The target is an acylphosphatase from Rhodobacterales, possibly a single domain of the protein.

Target sequence: MQVTEEFVLEGKLGSADLSPWLLRHAGKLGLAIALRVQTDERLEMTLSGAPDLLDAMEMGCLLGPYDIWVDSVARIRSGCRNGG

Starting nanobody, numbered sequentially rather than by an antibody scheme: EVQLVESGGGLVQPGGSLRLSCAASGVTGIIFRKGWFRQAPGKGREFVATHSVKRGESRTNYADSVKGRFTISRDNAGNSVYLQMNSLRAEDTAVYYCLFQTVDPDDLDDDDIYWGQGTQVTVSS

Here is the predicted structure of the unmutated complex.
Amino acid sequence: MQVTEEFVLEGKLGSADLSPWLLRHAGKLGLAIALRVQTDERLEMTLSGAPDLLDAMEMGCLLGPYDIWVDSVARIRSGCRNGG
Amino acid sequence: EVQLVESGGGLVQPGGSLRLSCAASGVTGIIFRKGWFRQAPGKGREFVATHSVKRGESRTNYADSVKGRFTISRDNAGNSVYLQMNSLRAEDTAVYYCLFQTVDPDDLDDDDIYWGQGTQVTVSS
């Protein structure tokens, strides 16, 4: 089953390494990813895939690359409707 | 080559305590994150706790399900990380994996994540 969730990361995110890192890790998990908003303190992205793999991606977001600090990861389900 | 060895798992009664240890050998680069994840039967791998040190700043994070019961610690300059688990519950039953994350000091976007083979924790009467 495929679901879609919005992930919101907050922290010290002002590194050029963050978005390539996120794309690489989502790709390793087989998740579809679209980066929407990225500032020095906040990143919003949409992820789609199996629920267990979205859980694994949350683990990856908490890790992150060397040059950033992730203070929080929030997940907001947007695909719970299942009709579309 | 990098090897992570967990120890301290076992069988314990509900309400009991265990202390997990993980030691890394063969590490090259800078260890900037140490942590613990777990995998319960029939579930995916779940975040438990991390301790990170980058450029003199450190942070500790816990999963909500373990806050107040588990404490991560480490050697100050060593290659070891620990997890003190108190007030254990049946739902804490899982294989616990330690994790080390390193960065190449000559290329800070070149990171590696190393996982241990896991140690079983069973909380049962």

All structures and outcomes here come from computation, and none was measured in an experiment.

## Variant 1: S58G

S58G is predicted to bind about as well as the starting design, which is kept. Ser58, in the binder's CDR2, only grazes the target's Trp69, so removing its side chain probably costs little. The variant's position on the target is uncertain, leaving its contacts unknown.

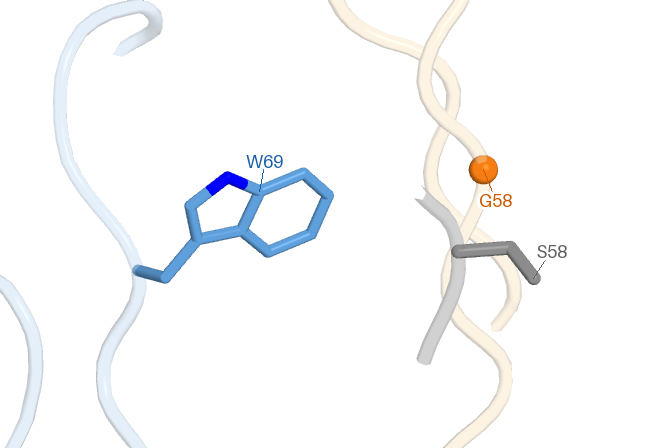
S58G beside target Trp69, with the old side chain in gray, the new one in orange and target residues in blue. In every panel, a dashed line is a polar contact in that particular model; some don't hold up in repeat predictions, and the text doesn't count them.

## Variant 2: S52V and S58A

With S52V and S58A together, the nanobody is predicted to bind worse, and both are dropped. These CDR2 serines lie by the target's Trp69, with Ser52 resting against it. No reliable complex emerges. A branched valine may crowd the ring, but its effect cannot be separated from the alanine's.

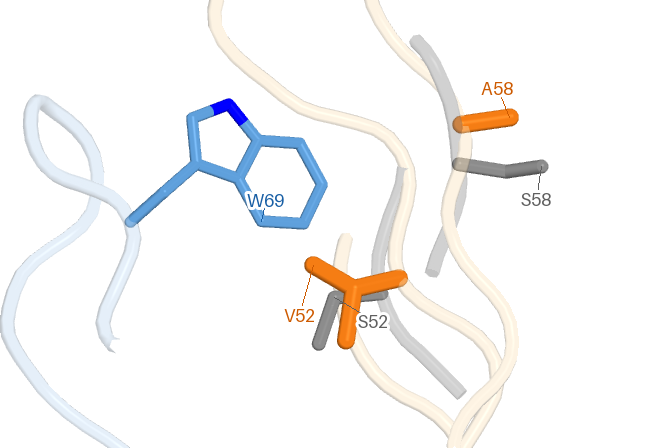
S52V and S58A with target Trp69.

## Variant 3: D111T

D111T is predicted to bind better and becomes the best design so far. In CDR3, Asp111 makes a hydrogen bond to the target's Trp21 and a salt bridge with its Arg24. Thr111 gives these up and merely brushes the target's Tyr66.

Other contacts shift too. The binder's Arg59 settles against target Lys12 and Asp71, while its Gln101 moves a hydrogen bond from the backbone of Gly64 to that of Leu63. Binder Arg33 loses its bond to Gly64, and Asp109 leaves target Asp17. The threonine's own contacts do not explain the gain, which may come from this rearrangement or from reducing the charge of a very acidic loop.

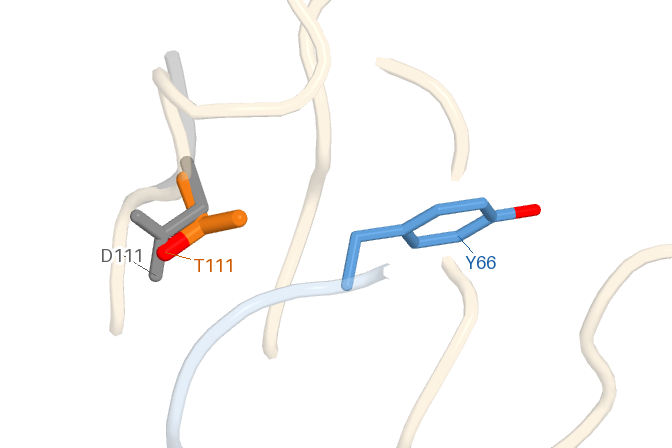
D111T with target Tyr66, the old binder overlaid on the new pose.

## Variant 4: F32L, S58L and R59N

The combination of F32L, S58L and R59N is predicted to bind far worse and is discarded. Phe32 in CDR1 lies against the target's Tyr66. In CDR2, Ser58 sits at the edge of target Trp69, while Arg59 contacts that ring and forms a salt bridge with Asp71. The variant cannot be placed reliably. Losing an aromatic ring or the charge pair could matter, as could the added bulk at 58.

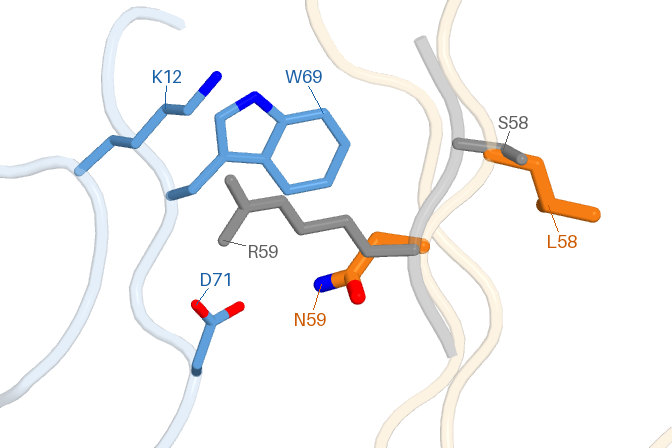
R59N and S58L with target Lys12, Trp69 and Asp71, the variant overlaid on the earlier design's pose.

## Variant 5: S52V and E57W

Pairing S52V with E57W gives a variant predicted to bind far worse, so neither is kept. Both CDR2 residues contact the target's Trp69, and in the best design so far Glu57 also forms a salt bridge with target Lys12. Tryptophan cannot supply that charge, and two larger side chains may overfill the space. With no dependable model of the complex, this remains an inference.

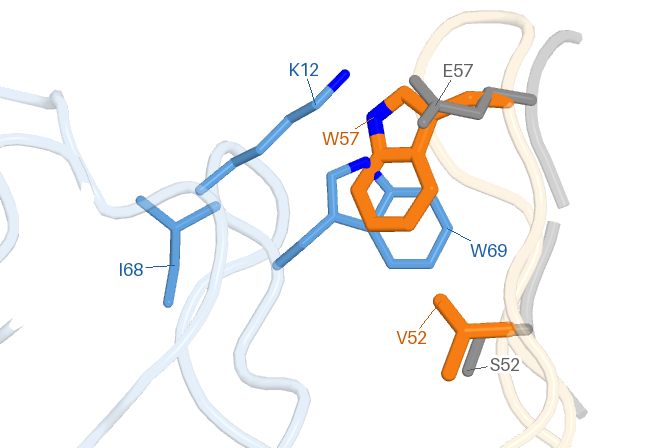
E57W and S52V with target Lys12, Ile68 and Trp69, the variant overlaid on the earlier design's pose.

## Variant 6: R59N and V103I

R59N with V103I is predicted to bind far worse and is set aside. Val103 in CDR3 touches the target's Tyr66, and isoleucine adds a carbon there. Asparagine at 59 is short and neutral, unable to replace arginine's salt bridge to target Asp71. The binding mode is unresolved, and although both variants carrying R59N fare poorly, neither isolates it.

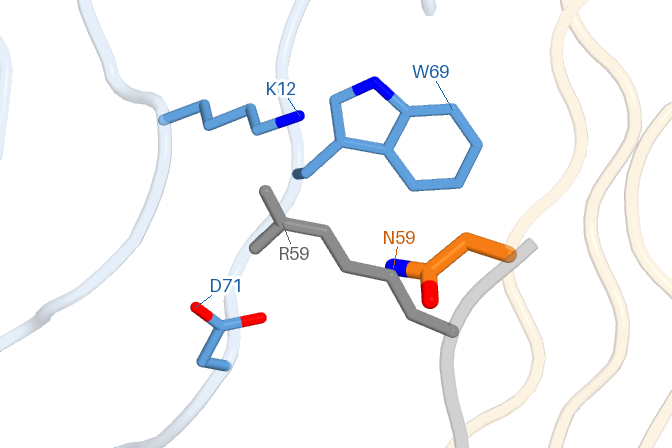
R59N with target Lys12, Trp69 and Asp71.

## Variant 7: R33N and D112E

Together, R33N and D112E are predicted to bind better, and both pass into the best design so far. Arg33 in CDR1 leans on the target's Leu63. The shorter Asn33 keeps that contact and adds a hydrogen bond to the Leu63 backbone. In CDR3, Asp112 has no lasting contact, whereas Glu112, one carbon longer, reaches target Lys28 to form a salt bridge.

Nearby, the binder's Phe32 gains contact with target Pro65, its Gln101 bonds to the Gly64 backbone again, and its Lys54 trades a backbone bond with Tyr66 for one with Leu63. Binder Arg59 eases away from Lys12 and Asp71 but keeps its salt bridge. Either substitution could account for the improvement.

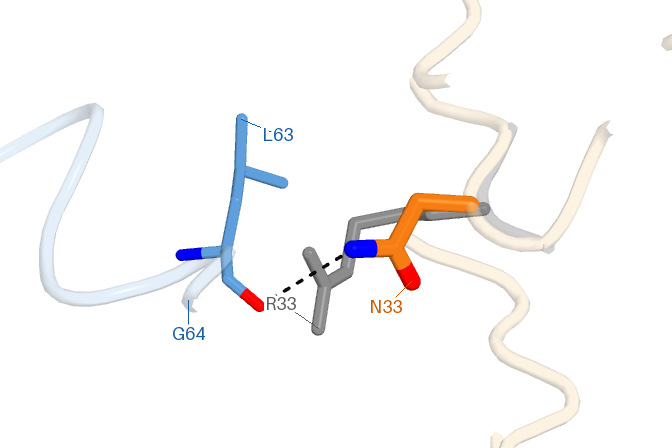
R33N with target Leu63 and Gly64, the old binder overlaid on the new pose.

## Variant 8: N33R and K54L

Combining N33R with K54L is predicted to make binding far worse, and both are rejected. The first reverses the asparagine substitution beside target Leu63. The second removes CDR2's Lys54, which lies against the target's Tyr66 and Trp69 and hydrogen-bonds to the backbone of Leu63, Pro65 and Ile68. No clear complex results. Earlier designs tolerate Arg33, so suspicion falls on the leucine, whose side chain cannot donate hydrogen bonds.

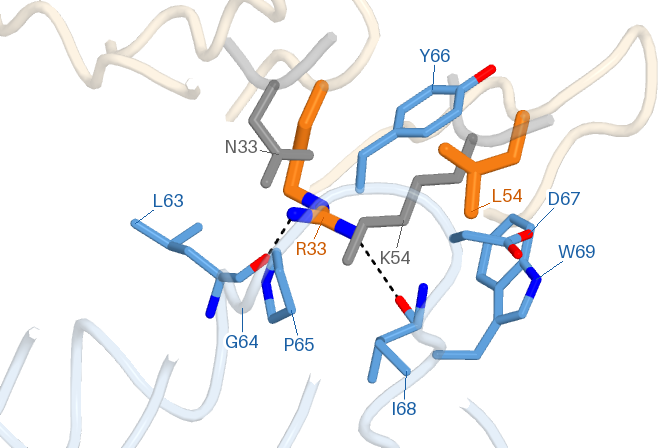
K54L and N33R with the target stretch from Leu63 to Trp69.

## Variant 9: K54F, D110W and T111Y

This variant carries K54F, D110W and T111Y, is predicted to bind far worse, and goes no further. Phenylalanine lacks the amino group with which Lys54 can engage the target's backbone. In CDR3, large rings replace Asp110, which skims target Arg24, and Thr111, which by now hydrogen-bonds to target Trp21. Lost polar contacts and crowding are both plausible, but the complex is too uncertain to tell.

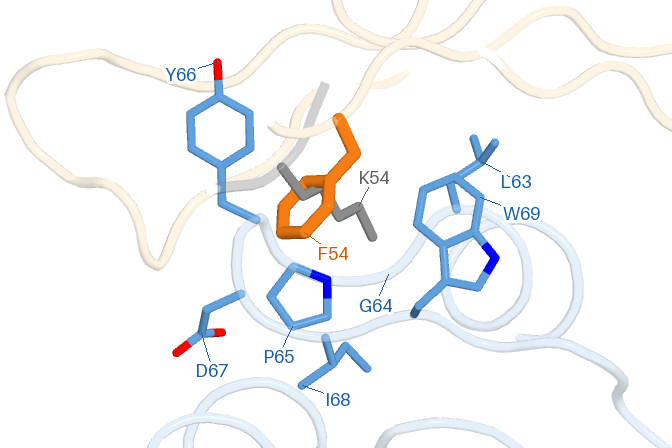
K54F with the target stretch from Leu63 to Trp69.

## Variant 10: F32L, K54Y and D110T

Far worse binding is predicted for F32L, K54Y and D110T, so the best design so far stands. Leucine removes the ring lying against target Pro65 and Tyr66, and threonine removes a negative charge near target Arg24. Tyrosine at 54 can donate a hydrogen bond, but is probably a poor substitute for a flexible, charged amine among backbone carbonyls. Again the nanobody finds no well-defined position.

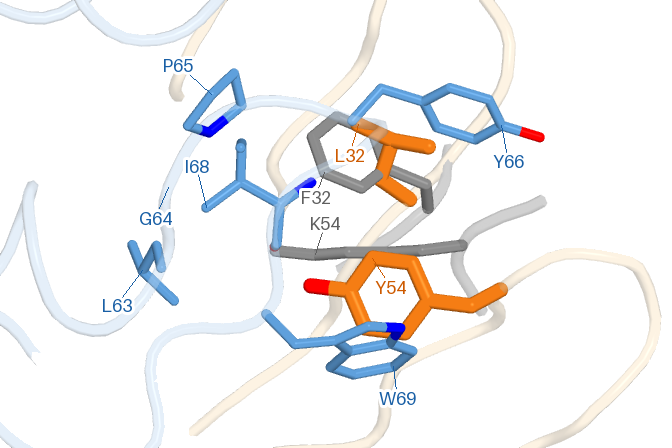
K54Y and F32L with target Leu63 through Tyr66, Ile68 and Trp69, the variant overlaid on the earlier design's pose.

## Variant 11: N33W

N33W alone is predicted to bind far worse, and asparagine stays. Asn33 fits against the target's Leu63 and bonds to its backbone, while the tryptophan variant yields no trustworthy complex. Since a long but flexible arginine is tolerated here, the likely problem is the broad, rigid ring.

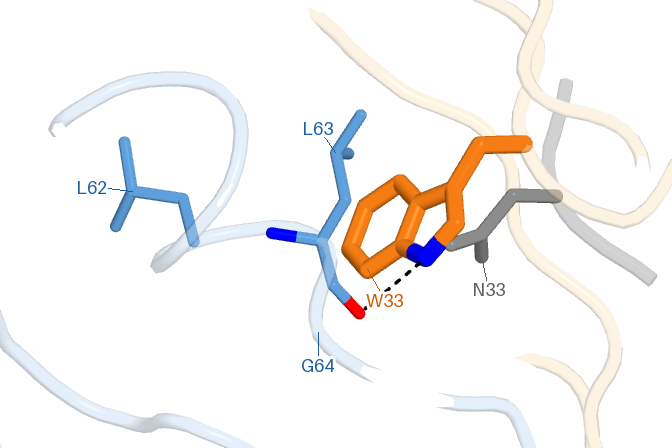
N33W with target Leu62, Leu63 and Gly64.

## Variant 12: R55M, E57R and T111S

R55M, E57R and T111S together are predicted to bind far worse and are not retained. In CDR2, Met55 keeps Arg55's backbone hydrogen bond to target Tyr66 and extends its contact from Asp67 to Ile68 and Trp69. However, Arg57 almost loses the contact Glu57 has with Trp69, and brings a positive charge toward target Lys12. Ser111 lacks threonine's hydrogen bond to target Trp21. These losses may outweigh the methionine's extra packing.

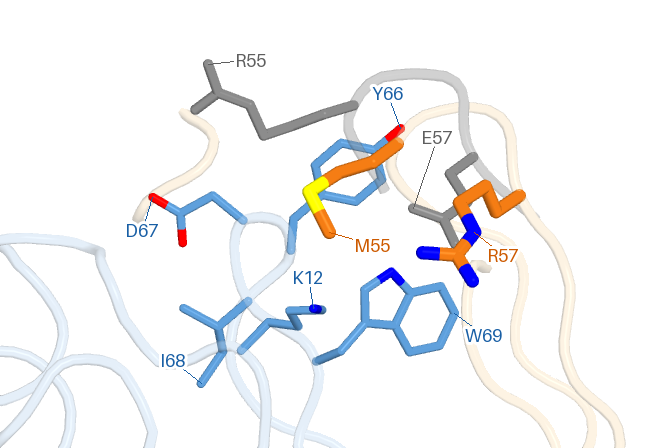
R55M and E57R with target Lys12 and Tyr66 through Trp69.

## Variant 13: F32L, G56N and R59K

With F32L, G56N and R59K, predicted binding is far worse, and all are dropped. Leu32 still meets the target's Tyr66 but no longer Pro65. In CDR2, Asn56 loses glycine's faint contact with Tyr66, while Lys59 preserves both the Trp69 contact and the Asp71 salt bridge. Elsewhere, binder Gln101 gains contact with target Leu63, but Val103 leaves Tyr66 and Glu112 loses its bridge to Lys28. The damage seems spread across the interface and cannot be assigned to one substitution.

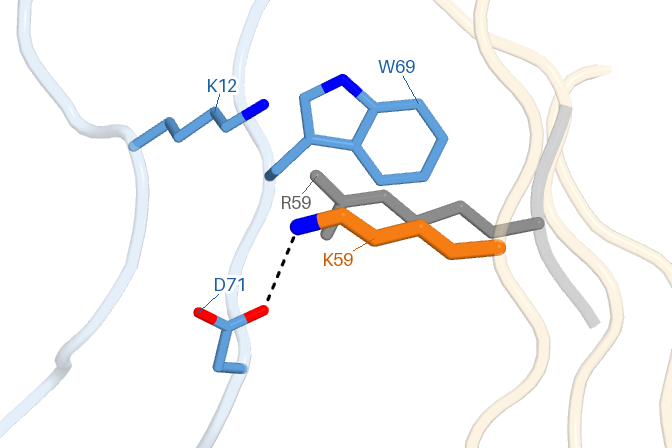
R59K with target Lys12, Trp69 and Asp71.

## Variant 14: D110F

On its own, D110F is predicted to bind worse and is not adopted. Asp110 makes only glancing contact with the target's Arg24, and phenylalanine does little more, skirting Arg24 and Lys28. A negative charge probably suits this positive patch better than a poorly buried ring.

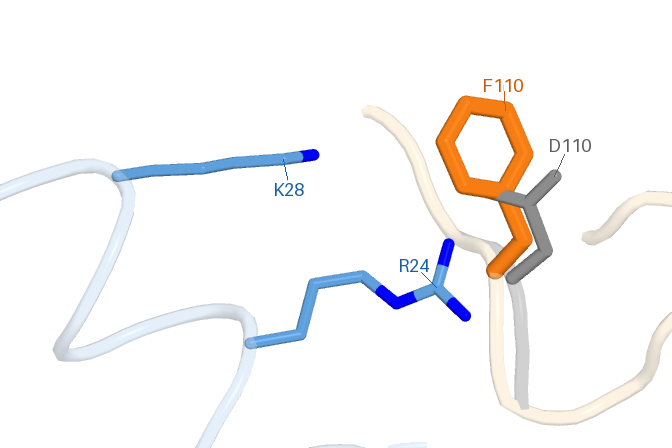
D110F with target Arg24 and Lys28.

## Variant 15: I30R, R55G and D107E

The variant with I30R, R55G and D107E is predicted to bind better and takes over as the best design so far. Ile30 in CDR1 and Asp107 in CDR3 have no persistent contacts, and their replacements just reach target Tyr66 and Arg24, respectively. Gly55 gives up arginine's contact with target Asp67 but retains the backbone hydrogen bond to Tyr66, which needs no side chain. These small changes do not explain the gain, though glycine may ease the CDR2 turn.

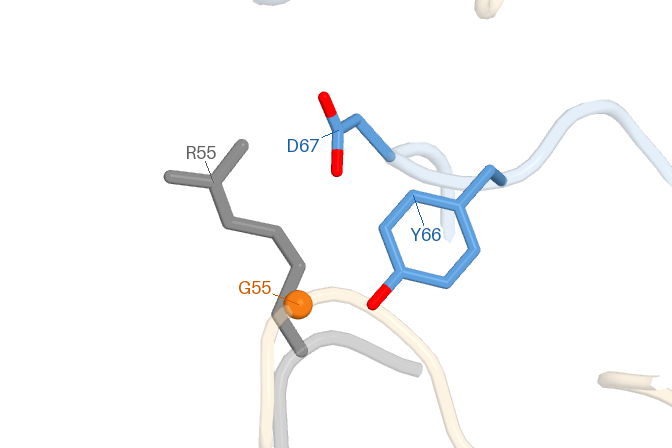
R55G with target Tyr66 and Asp67.

## Variant 16: I113L

I113L is predicted to bind far worse, so isoleucine remains. Both side chains at this CDR3 position rest against the target's Leu63, and the contacts offer no explanation. Isoleucine branches closer to the backbone, which may matter for the fit or the loop's shape.

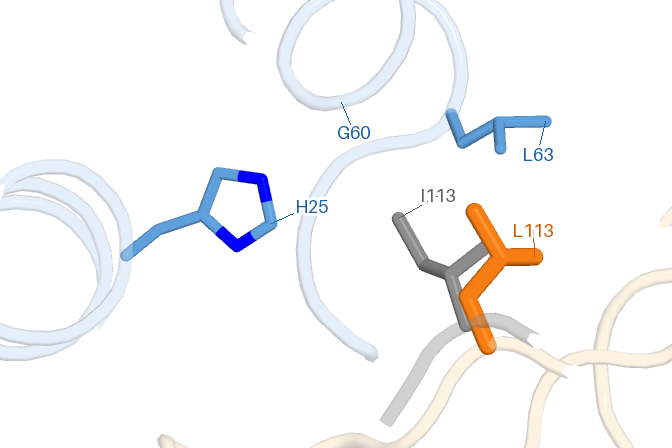
I113L with target His25, Gly60 and Leu63.

## Variant 17: V103I

Tested alone, V103I is predicted to bind worse, and valine is kept. Ile103 still contacts the target's Tyr66, but the binder's Thr111 no longer nestles against target Trp21. The extra carbon may nudge CDR3 enough to loosen that contact.

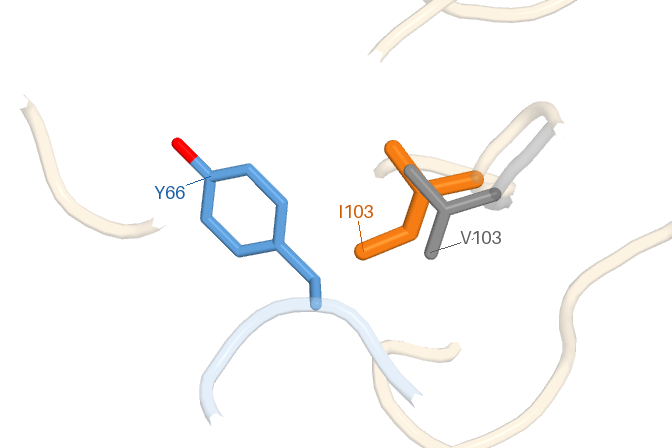
V103I with target Tyr66.

## The resulting design

The best design overall is variant 15, carrying I30R, R33N, R55G, D107E, D111T and D112E. It is predicted to bind far better than the starting nanobody, with moderate confidence in the modelled interface.

Final sequence: EVQLVESGGGLVQPGGSLRLSCAASGVTGRIFNKGWFRQAPGKGREFVATHSVKGGESRTNYADSVKGRFTISRDNAGNSVYLQMNSLRAEDTAVYYCLFQTVDPDELDDTEIYWGQGTQVTVSS

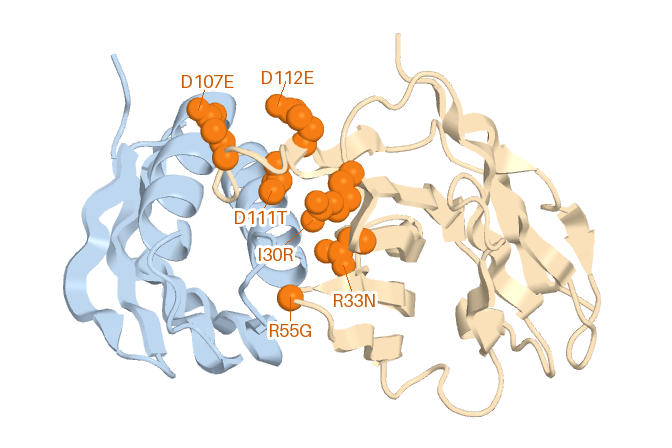
The whole final complex, with the target in pale blue, the binder in pale orange and side chains that differ from the start as orange spheres.

## What this target wants

The predictions favor a binder that grips the target from Leu63 to Trp69. Binder Asn33, Lys54 and Gln101 offer polar side chains to this stretch's backbone, and position 55 bonds through its own backbone. Hydrophobic binder residues cover the side chains: Phe32, Val103 and Leu108 at Tyr66, Leu99 and Ile113 at Leu63, and framework Phe37 and Trp115 at neighboring Met59. Binder Ser52, Glu57 and Arg59 surround Trp69, with the positive charge at 59 meeting Asp71.

At the target helix bearing Trp21, Arg24 and Lys28, the models favor acidic binder residues at 109, 110 and 112, with a neutral threonine at 111 against Trp21.

They disfavor large rings at binder positions 33 and 110, and even conservative changes such as I113L and V103I. Every variant replacing Phe32, Ser52, Lys54, Glu57 or Arg59 is also predicted to bind worse, so these are best kept, although each was changed only alongside other substitutions.